# Nanobody substitutions against elongation factor 1-beta

The target was elongation factor 1-beta from the TACK group.

Target sequence: MAENALLIEIIPDDPDVNLDEILKKIQDTLPADVTLKDYKVEPFVFGLNKLKIMLIIPEKEGLTTEIEETINSIPGISAEILSITRL

Starting nanobody, numbered sequentially rather than by an antibody scheme: QVQLVESGGGLVQAGGSLRLSCAASGSLSGISPMGWYRQAPGKERELVAAISIKGRSYYADSVKGRFTISRDNAKNTVYLQMNSLKPEDTAVYYCNFEVYDPDDFLKDPYHYWGKGTPVTVSS

Modelled complex:
Amino acid sequence: MAENALLIEIIPDDPDVNLDEILKKIQDTLPADVTLKDYKVEPFVFGLNKLKIMLIIPEKEGLTTEIEETINSIPGISAEILSITRL
Amino acid sequence: QVQLVESGGGLVQAGGSLRLSCAASGSLSGISPMGWYRQAPGKERELVAAISIKGRSYYADSVKGRFTISRDNAKNTVYLQMNSLKPEDTAVYYCNFEVYDPDDFLKDPYHYWGKGTPVTVSS
Repeated sequence: MAENALLIEIIPDDPDVNLDEILKKIQDTLPADVTLKDYKVEPFVFGLNKLKIMLIIPEKEGLTTEIEETINSIPGISAEILSITRL
Repeated sequence: QVQLVESGGGLVQAGGSLRLSCAASGSLSGISPMGWYRQAPGKERELVAAISIKGRSYYADSVKGRFTISRDNAKNTVYLQMNSLKPEDTAVYYCNFEVYDPDDFLKDPYHYWGKGTPVTVSS
């Protein structure tokens, strides 16, 4: 089955947003056929940290949009897709 | 490789305005975010403003309300509109792009820097 690697960057609205809790919420809300492969929390700007995640997803019409909308529905953060790579 | 060319700097009186531009060329896949830094003589380089691919902007407290960052993704260009300039804004302004390795996102991003455009604000 064809799969894609989806690199997503998540930036909190302010420094008191707990990115570990955000990561857990993301894992709890993603569709069952989406796998969290890896993640990293790293410094960003102005006292913020950012969370990068790598998702392995099947090639499915609309799934990338659904994932982006699902993650962006979480209060206190903004998510952007940085890249999509076929595996 | 990515190449960055800044323009728009110069000499301006306090209270005046300047608009900086930074055009990027080359292999741009995976570039985010874009930002403007400045370095005054004898000081460390500091981040002034950053903007995401989707246009979300972030500012240093010292420039909020006076500076506006924007981008034109079709032209791969980032802008910094600087209004109500103060002598404290005098610095060389640099633009910056980050490029991530999609195969190993745990690696630190690659940073591309422009050569800088000097801005002098006279009192």

All structures and outcomes here came from computational prediction, and none was measured in an assay.

## Trial 1: G30→M + F105→E

Note on G30→M + F105→E: predicted binding stayed about level, and the starting design remained the reference, the best design so far. In the binder's CDR3 loop, F105 had rested against target L7, K52 and M54, with a backbone hydrogen bond to K52. Glutamate kept only M54 but added a hydrogen bond to target S83, while M30 in CDR1 grazed target L82 and S83. The new contacts may have offset the lost packing.

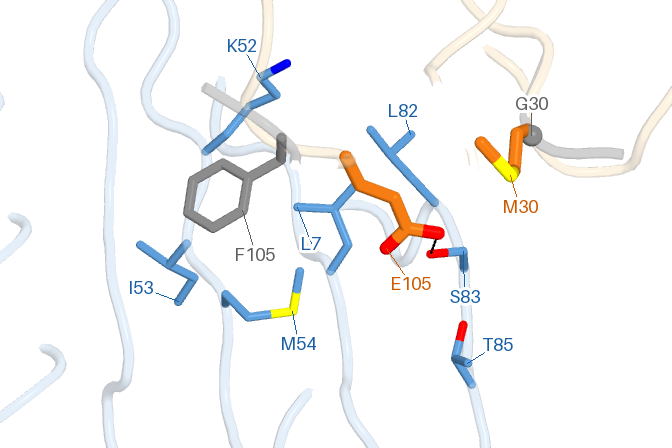
F105→E and G30→M near target L7, K52, M54, L82 and S83, with old side chains gray, new ones orange and target residues blue. These views use one predicted model apiece and draw its polar contacts as dashes; some don't hold up in repeat predictions, and the text doesn't count them.

## Trial 2: R56→F + Y59→A

The predicted effect of R56→F + Y59→A was strongly unfavorable for binding, and both were discarded. In CDR2, R56 had formed a salt bridge with target D13 and a hydrogen bond to target S78, neither of which a phenylalanine side chain can make. Binder Y59 had only brushed target F46. The variant could not be placed reliably on the target, so the damage could not be traced to either substitution.

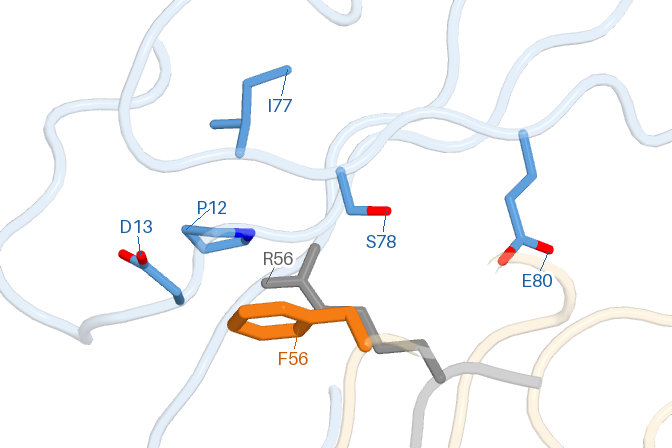
R56→F beside target D13, S78 and E80.

## Trial 3: R56→N + F105→N

R56→N + F105→N left the binder's predicted potency about the same, and the reference stood. N56 gave up the salt bridge to target D13 but still hydrogen-bonded to S78. N105 retained target L7 and the backbone bond to K52, and added a hydrogen bond to S83. Binder K54 also exchanged its salt bridge with target E68 for a bond to the A79 backbone. Apparently neither the arginine nor the aromatic ring was indispensable.

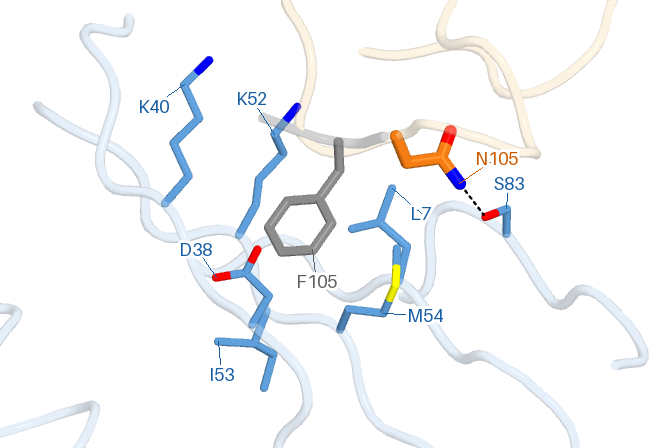
F105→N among target L7, K52, M54 and S83.

## Trial 4: S32→D + Y100→L

With S32→D + Y100→L, predicted binding went up, and this design became the reference. In CDR3, Y100 had hydrogen-bonded to target K50 and leaned on K52. Leucine instead met target L7 and L82, nonpolar strand residues that suit a hydrocarbon side chain. In CDR1, D32 replaced a scarcely engaged serine and brought a negative charge close to target E9, normally a liability. The pair prevailed despite this and a net loss of polar contacts in CDR2, though neither substitution was tested alone.

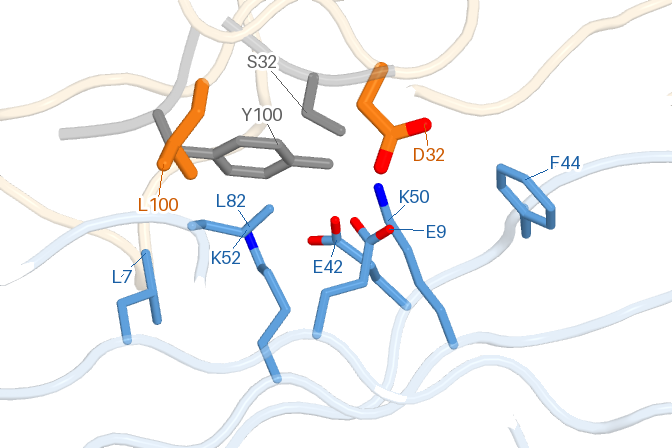
Y100→L and S32→D with target L7, E9, K50, K52 and L82.

## Trial 5: I53→P + L100→R

The computed effect of I53→P + L100→R on binding was unfavorable, so the reference was kept. R100 still reached target L82 but lost L7. In CDR2, P53 gained contact with target L82, and its neighbors formed hydrogen bonds to target E80 and S78. A charge on the nonpolar patch may have outweighed those gains, although proline's constraint on the loop could also have contributed.

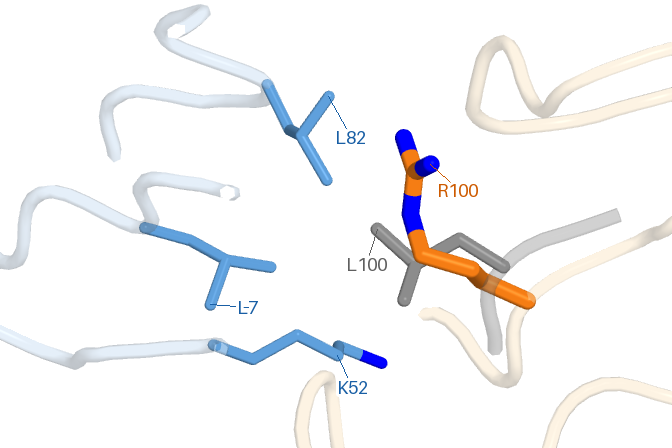
L100→R next to target L7, K52 and L82.

## Trial 6: A50→M + Y59→F

A50→M + Y59→F rendered the binder far less potent in the prediction, and neither was retained. In CDR2, A50 had sat against target V45, while Y59 lay at the fringe of target F46. No trustworthy arrangement of the new complex emerged. Methionine may have been too large for the space beside V45, but the loss of the tyrosine hydroxyl could not be excluded as a cause.

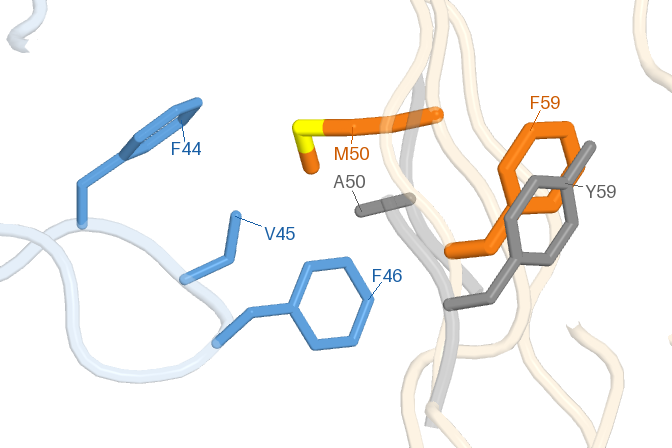
A50→M and Y59→F by target F44, V45 and F46.

## Trial 7: I53→L + K54→G

Note on I53→L + K54→G: modelled binding rose, and both entered the reference. Binder K54 had lain against target E80 and hydrogen-bonded to the A79 backbone. Glycine largely withdrew from these contacts, while L53 settled onto target E80, which isoleucine had hardly reached. Removing a lysine beside a glutamate might look costly, but glycine permits backbone shapes that other residues resist and may have helped CDR2 fit.

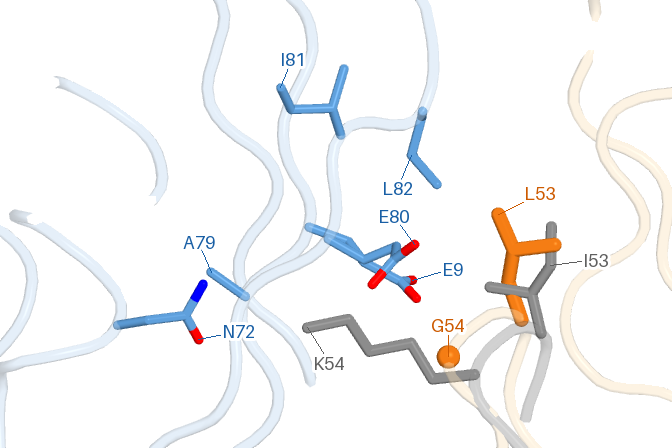
K54→G and I53→L near target A79, E80 and L82.

## Trial 8: L53→W

L53→W had an unfavorable effect on predicted binding and was dropped. Tryptophan lay on target L82, whereas leucine had met E80. Farther away, binder F105 lost its packing against target D38 and K52, and binder D108 came near the like charge of target E42. The bulky ring may therefore have shifted how the whole nanobody sat, letting a CDR2 substitution disturb CDR3.

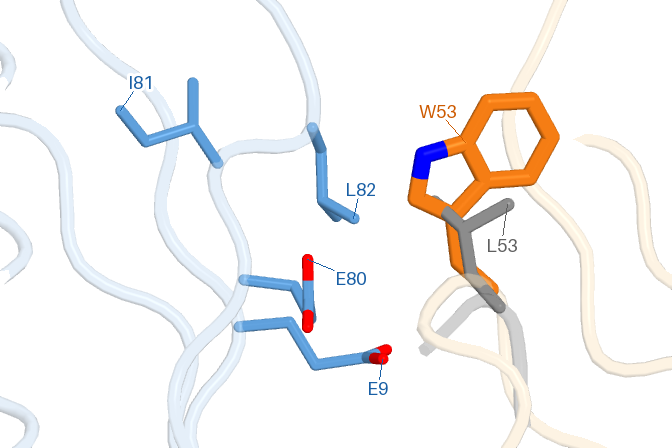
L53→W alongside target E80, I81 and L82.

## Trial 9: D32→V + Y59→V

D32→V + Y59→V made the binder less potent as modelled, leaving the reference unchanged. In that reference, D32 formed a salt bridge with target K50, which plausibly compensated for its closeness to E9. Valine traded the bridge for nonpolar contact with target L82. Binder position 59 skimmed target F46 both before and after, so the lost charge pair was the more visible explanation, though not an isolated one.

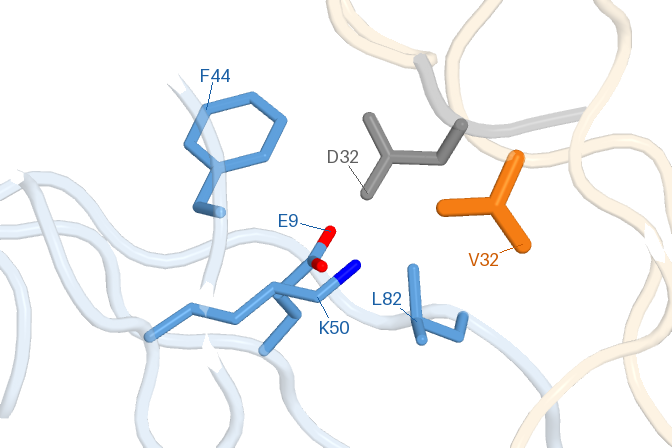
D32→V with target E9, F44, K50 and L82.

## Trial 10: D32→G + S52→G

After D32→G + S52→G, predicted binding fell sharply, and the pair was set aside. G32 lost the salt bridge to target K50 and only grazed L82. In CDR2, S52 had lightly touched target I11 and F44, whereas glycine made no lasting contact. New packing by binder L53 and Y58 did not make up the difference. The missing bridge and extra flexibility in both loops could each have mattered.

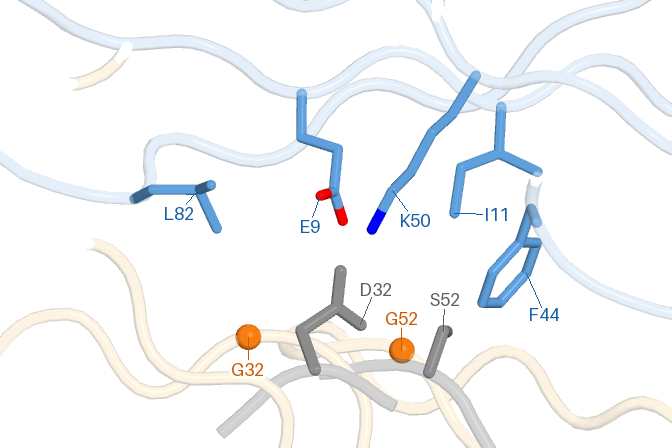
D32→G and S52→G near target E9, I11, F44, K50 and L82.

## Trial 11: A50→Y + R56→K

The predicted effect of A50→Y + R56→K on binding was severely unfavorable, and the reference held. Binder A50 had contacted target V45 and R56 had paired with target D13, but the variant's placement was too uncertain to assign contacts. Lysine preserved the positive charge, and asparagine had been tolerated there earlier. Suspicion thus fell mainly on crowding at position 50, as with methionine, though both enlargements came with another substitution.

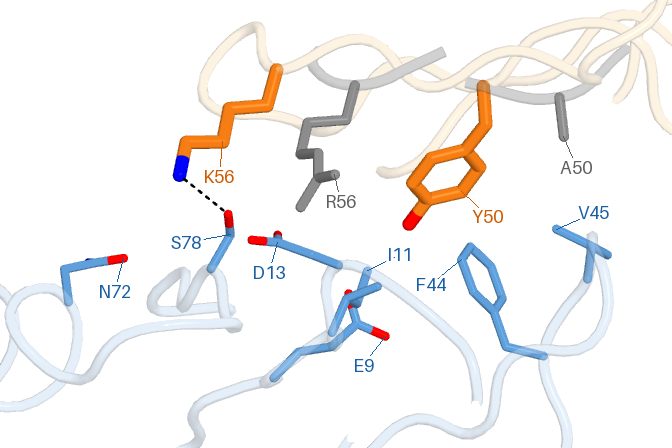
R56→K and A50→Y among target D13, F44, V45 and S78.

## Trial 12: L53→I + G54→R

L53→I + G54→R lowered the binder's predicted potency and was not carried forward. I53 made only glancing contact with target E80 and L82, while R54 took over the packing against E80. Binder F105 also lost target D38. This resembled the earlier isoleucine and lysine pairing, suggesting again that a long positive side chain at 54 need not help simply because a glutamate is nearby.

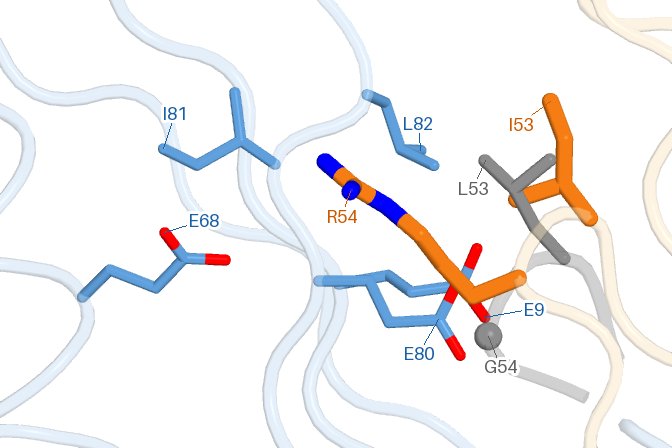
L53→I and G54→R beside target E68, E80 and L82.

## Trial 13: S52→T + F105→V

Note on S52→T + F105→V: computed binding went up greatly, giving a new reference. Unlike the loosely engaged serine, T52 hydrogen-bonded to target E80. Binder G54 added a backbone bond to E80, and L53 came to rest on target L82. Threonine's extra methyl group may have helped orient its hydroxyl and organize the loop.

V105 kept only target L7 from phenylalanine's broad footprint, and binder R56 lost its salt bridge to target D13. The contacts pointed toward CDR2 as the source of the gain, but a benefit from the smaller residue at 105 remained possible.

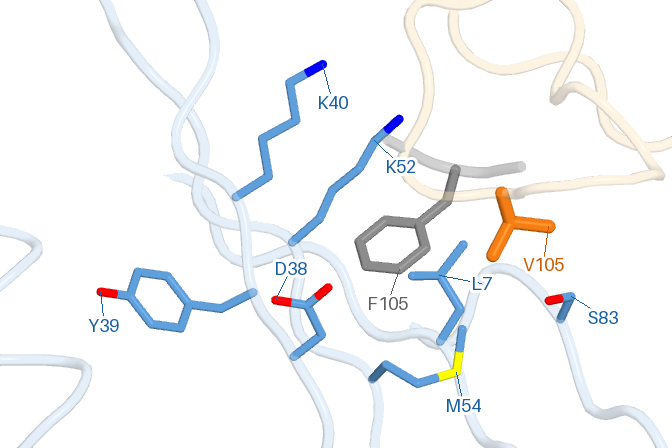
F105→V with target L7, D38, K52 and M54.

## Trial 14: D108→P

D108→P was roughly neutral for predicted binding and was not adopted. In CDR3, D108 had formed a salt bridge with target K40 while lying near the negative E42. Proline had no consistent target contact, and binder L106 lost its backbone hydrogen bond to K40. Removing attraction and repulsion together may have left little net change.

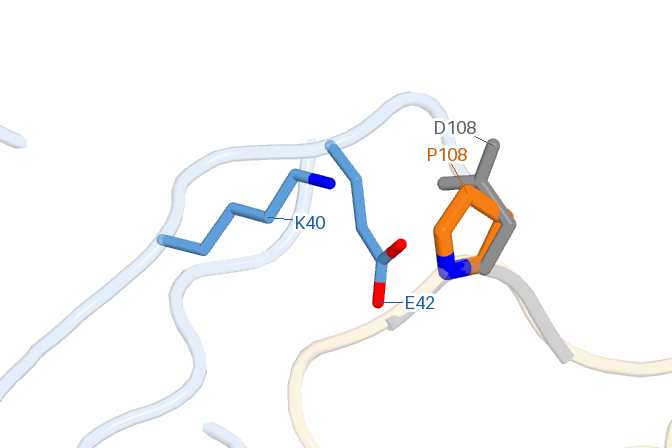
D108→P near target K40 and E42.

## Trial 15: L53→T + D108→G

L53→T + D108→G was predicted to render the binder less potent, so the reference stayed. The shorter, more polar T53 scarcely reached target E80 and L82, giving up leucine's packing on L82. G108 replaced the salt bridge to target K40 with a backbone hydrogen bond. Since losing the aspartate had been tolerated with proline, position 53 seemed the likelier cause, although glycine might also have loosened CDR3.

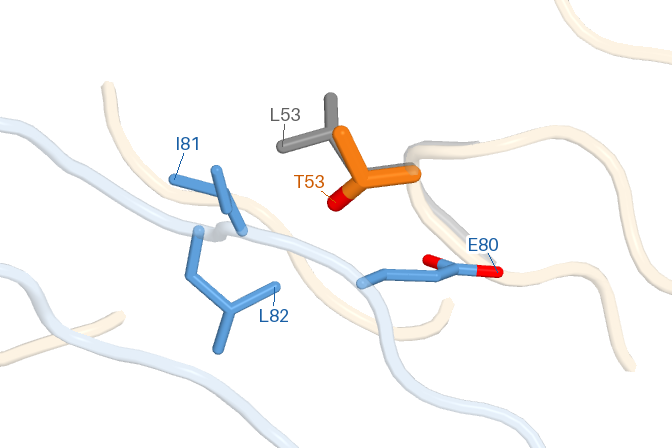
L53→T by target E80, I81 and L82.

## Trial 16: V105→I + D108→P

With V105→I + D108→P, predicted binding essentially stayed put, as did the reference. Isoleucine extended beyond target L7 to target D38, Y39, K52, I53 and M54. However, P108 gave up the salt bridge to target K40, binder L100 lost target L7 and L82, and binder L106 lost target D38. Wider contact at one CDR3 position appeared to come at its neighbors' expense.

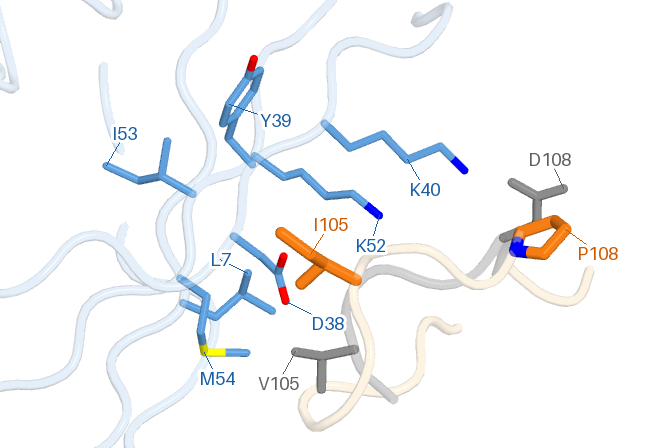
V105→I and D108→P among target L7, D38, Y39, K40, K52 and M54.

## Trial 17: L100→F

The predicted effect of L100→F was favorable for binding, and it joined the reference. Phenylalanine met the same target L7 and L82 as leucine had. Binder V105 gained target D38, Y39 and K52, while binder L106 lost K52. Because the substitution came alone, the improvement belonged to it. The ring probably covered the nonpolar patch more fully, and it lacked the hydroxyl that may have drawn the original tyrosine toward target K50.

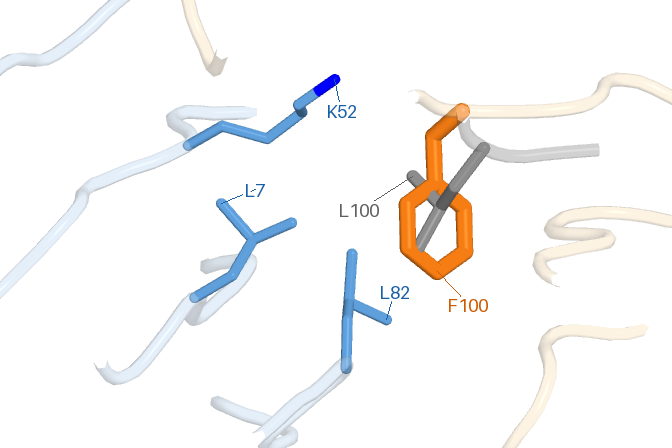
L100→F next to target L7, K52 and L82.

## S32→D + S52→T + I53→L + K54→G + Y100→F + F105→V

The best design overall carried these six substitutions. Its predicted binding was far better than that of the starting nanobody, and its interface was modelled with confidence.

Final sequence: QVQLVESGGGLVQAGGSLRLSCAASGSLSGIDPMGWYRQAPGKERELVAAITLGGRSYYADSVKGRFTISRDNAKNTVYLQMNSLKPEDTAVYYCNFEVFDPDDVLKDPYHYWGKGTPVTVSS

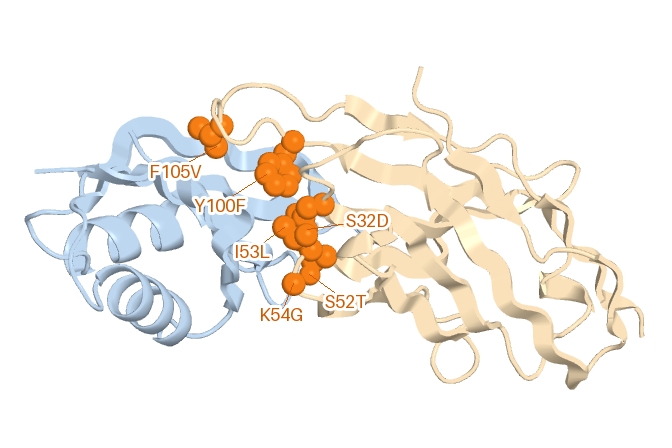
The whole final complex, with the target pale blue, the binder pale orange and side chains that differ from the start as orange spheres.

## What this target wants from a binder

The predictions favored nonpolar cover for two patches. Target L7 and L82 were met by binder F100, V105 and L53. Phenylalanine outdid leucine at 100, leucine fared best at 53, and position 105 tolerated varied chemistry. Target F44, V45 and F46 were covered by binder P33, L47, Y58 and A60, whose importance was suggested by contacts alone because they were never varied.

Around these patches, the favored designs had aspartate at 32 to pair with target K50, and threonine at 52 with glycine at 54 to hydrogen-bond to target E80. The salt bridges from binder positions 56 and 108 appeared dispensable.

The predictions argued against tryptophan at 53. Less certainly, because the substitutions came in pairs, they also disfavored enlarging A50, removing the charge at 32, replacing Y59, and placing arginine at 54 or 100.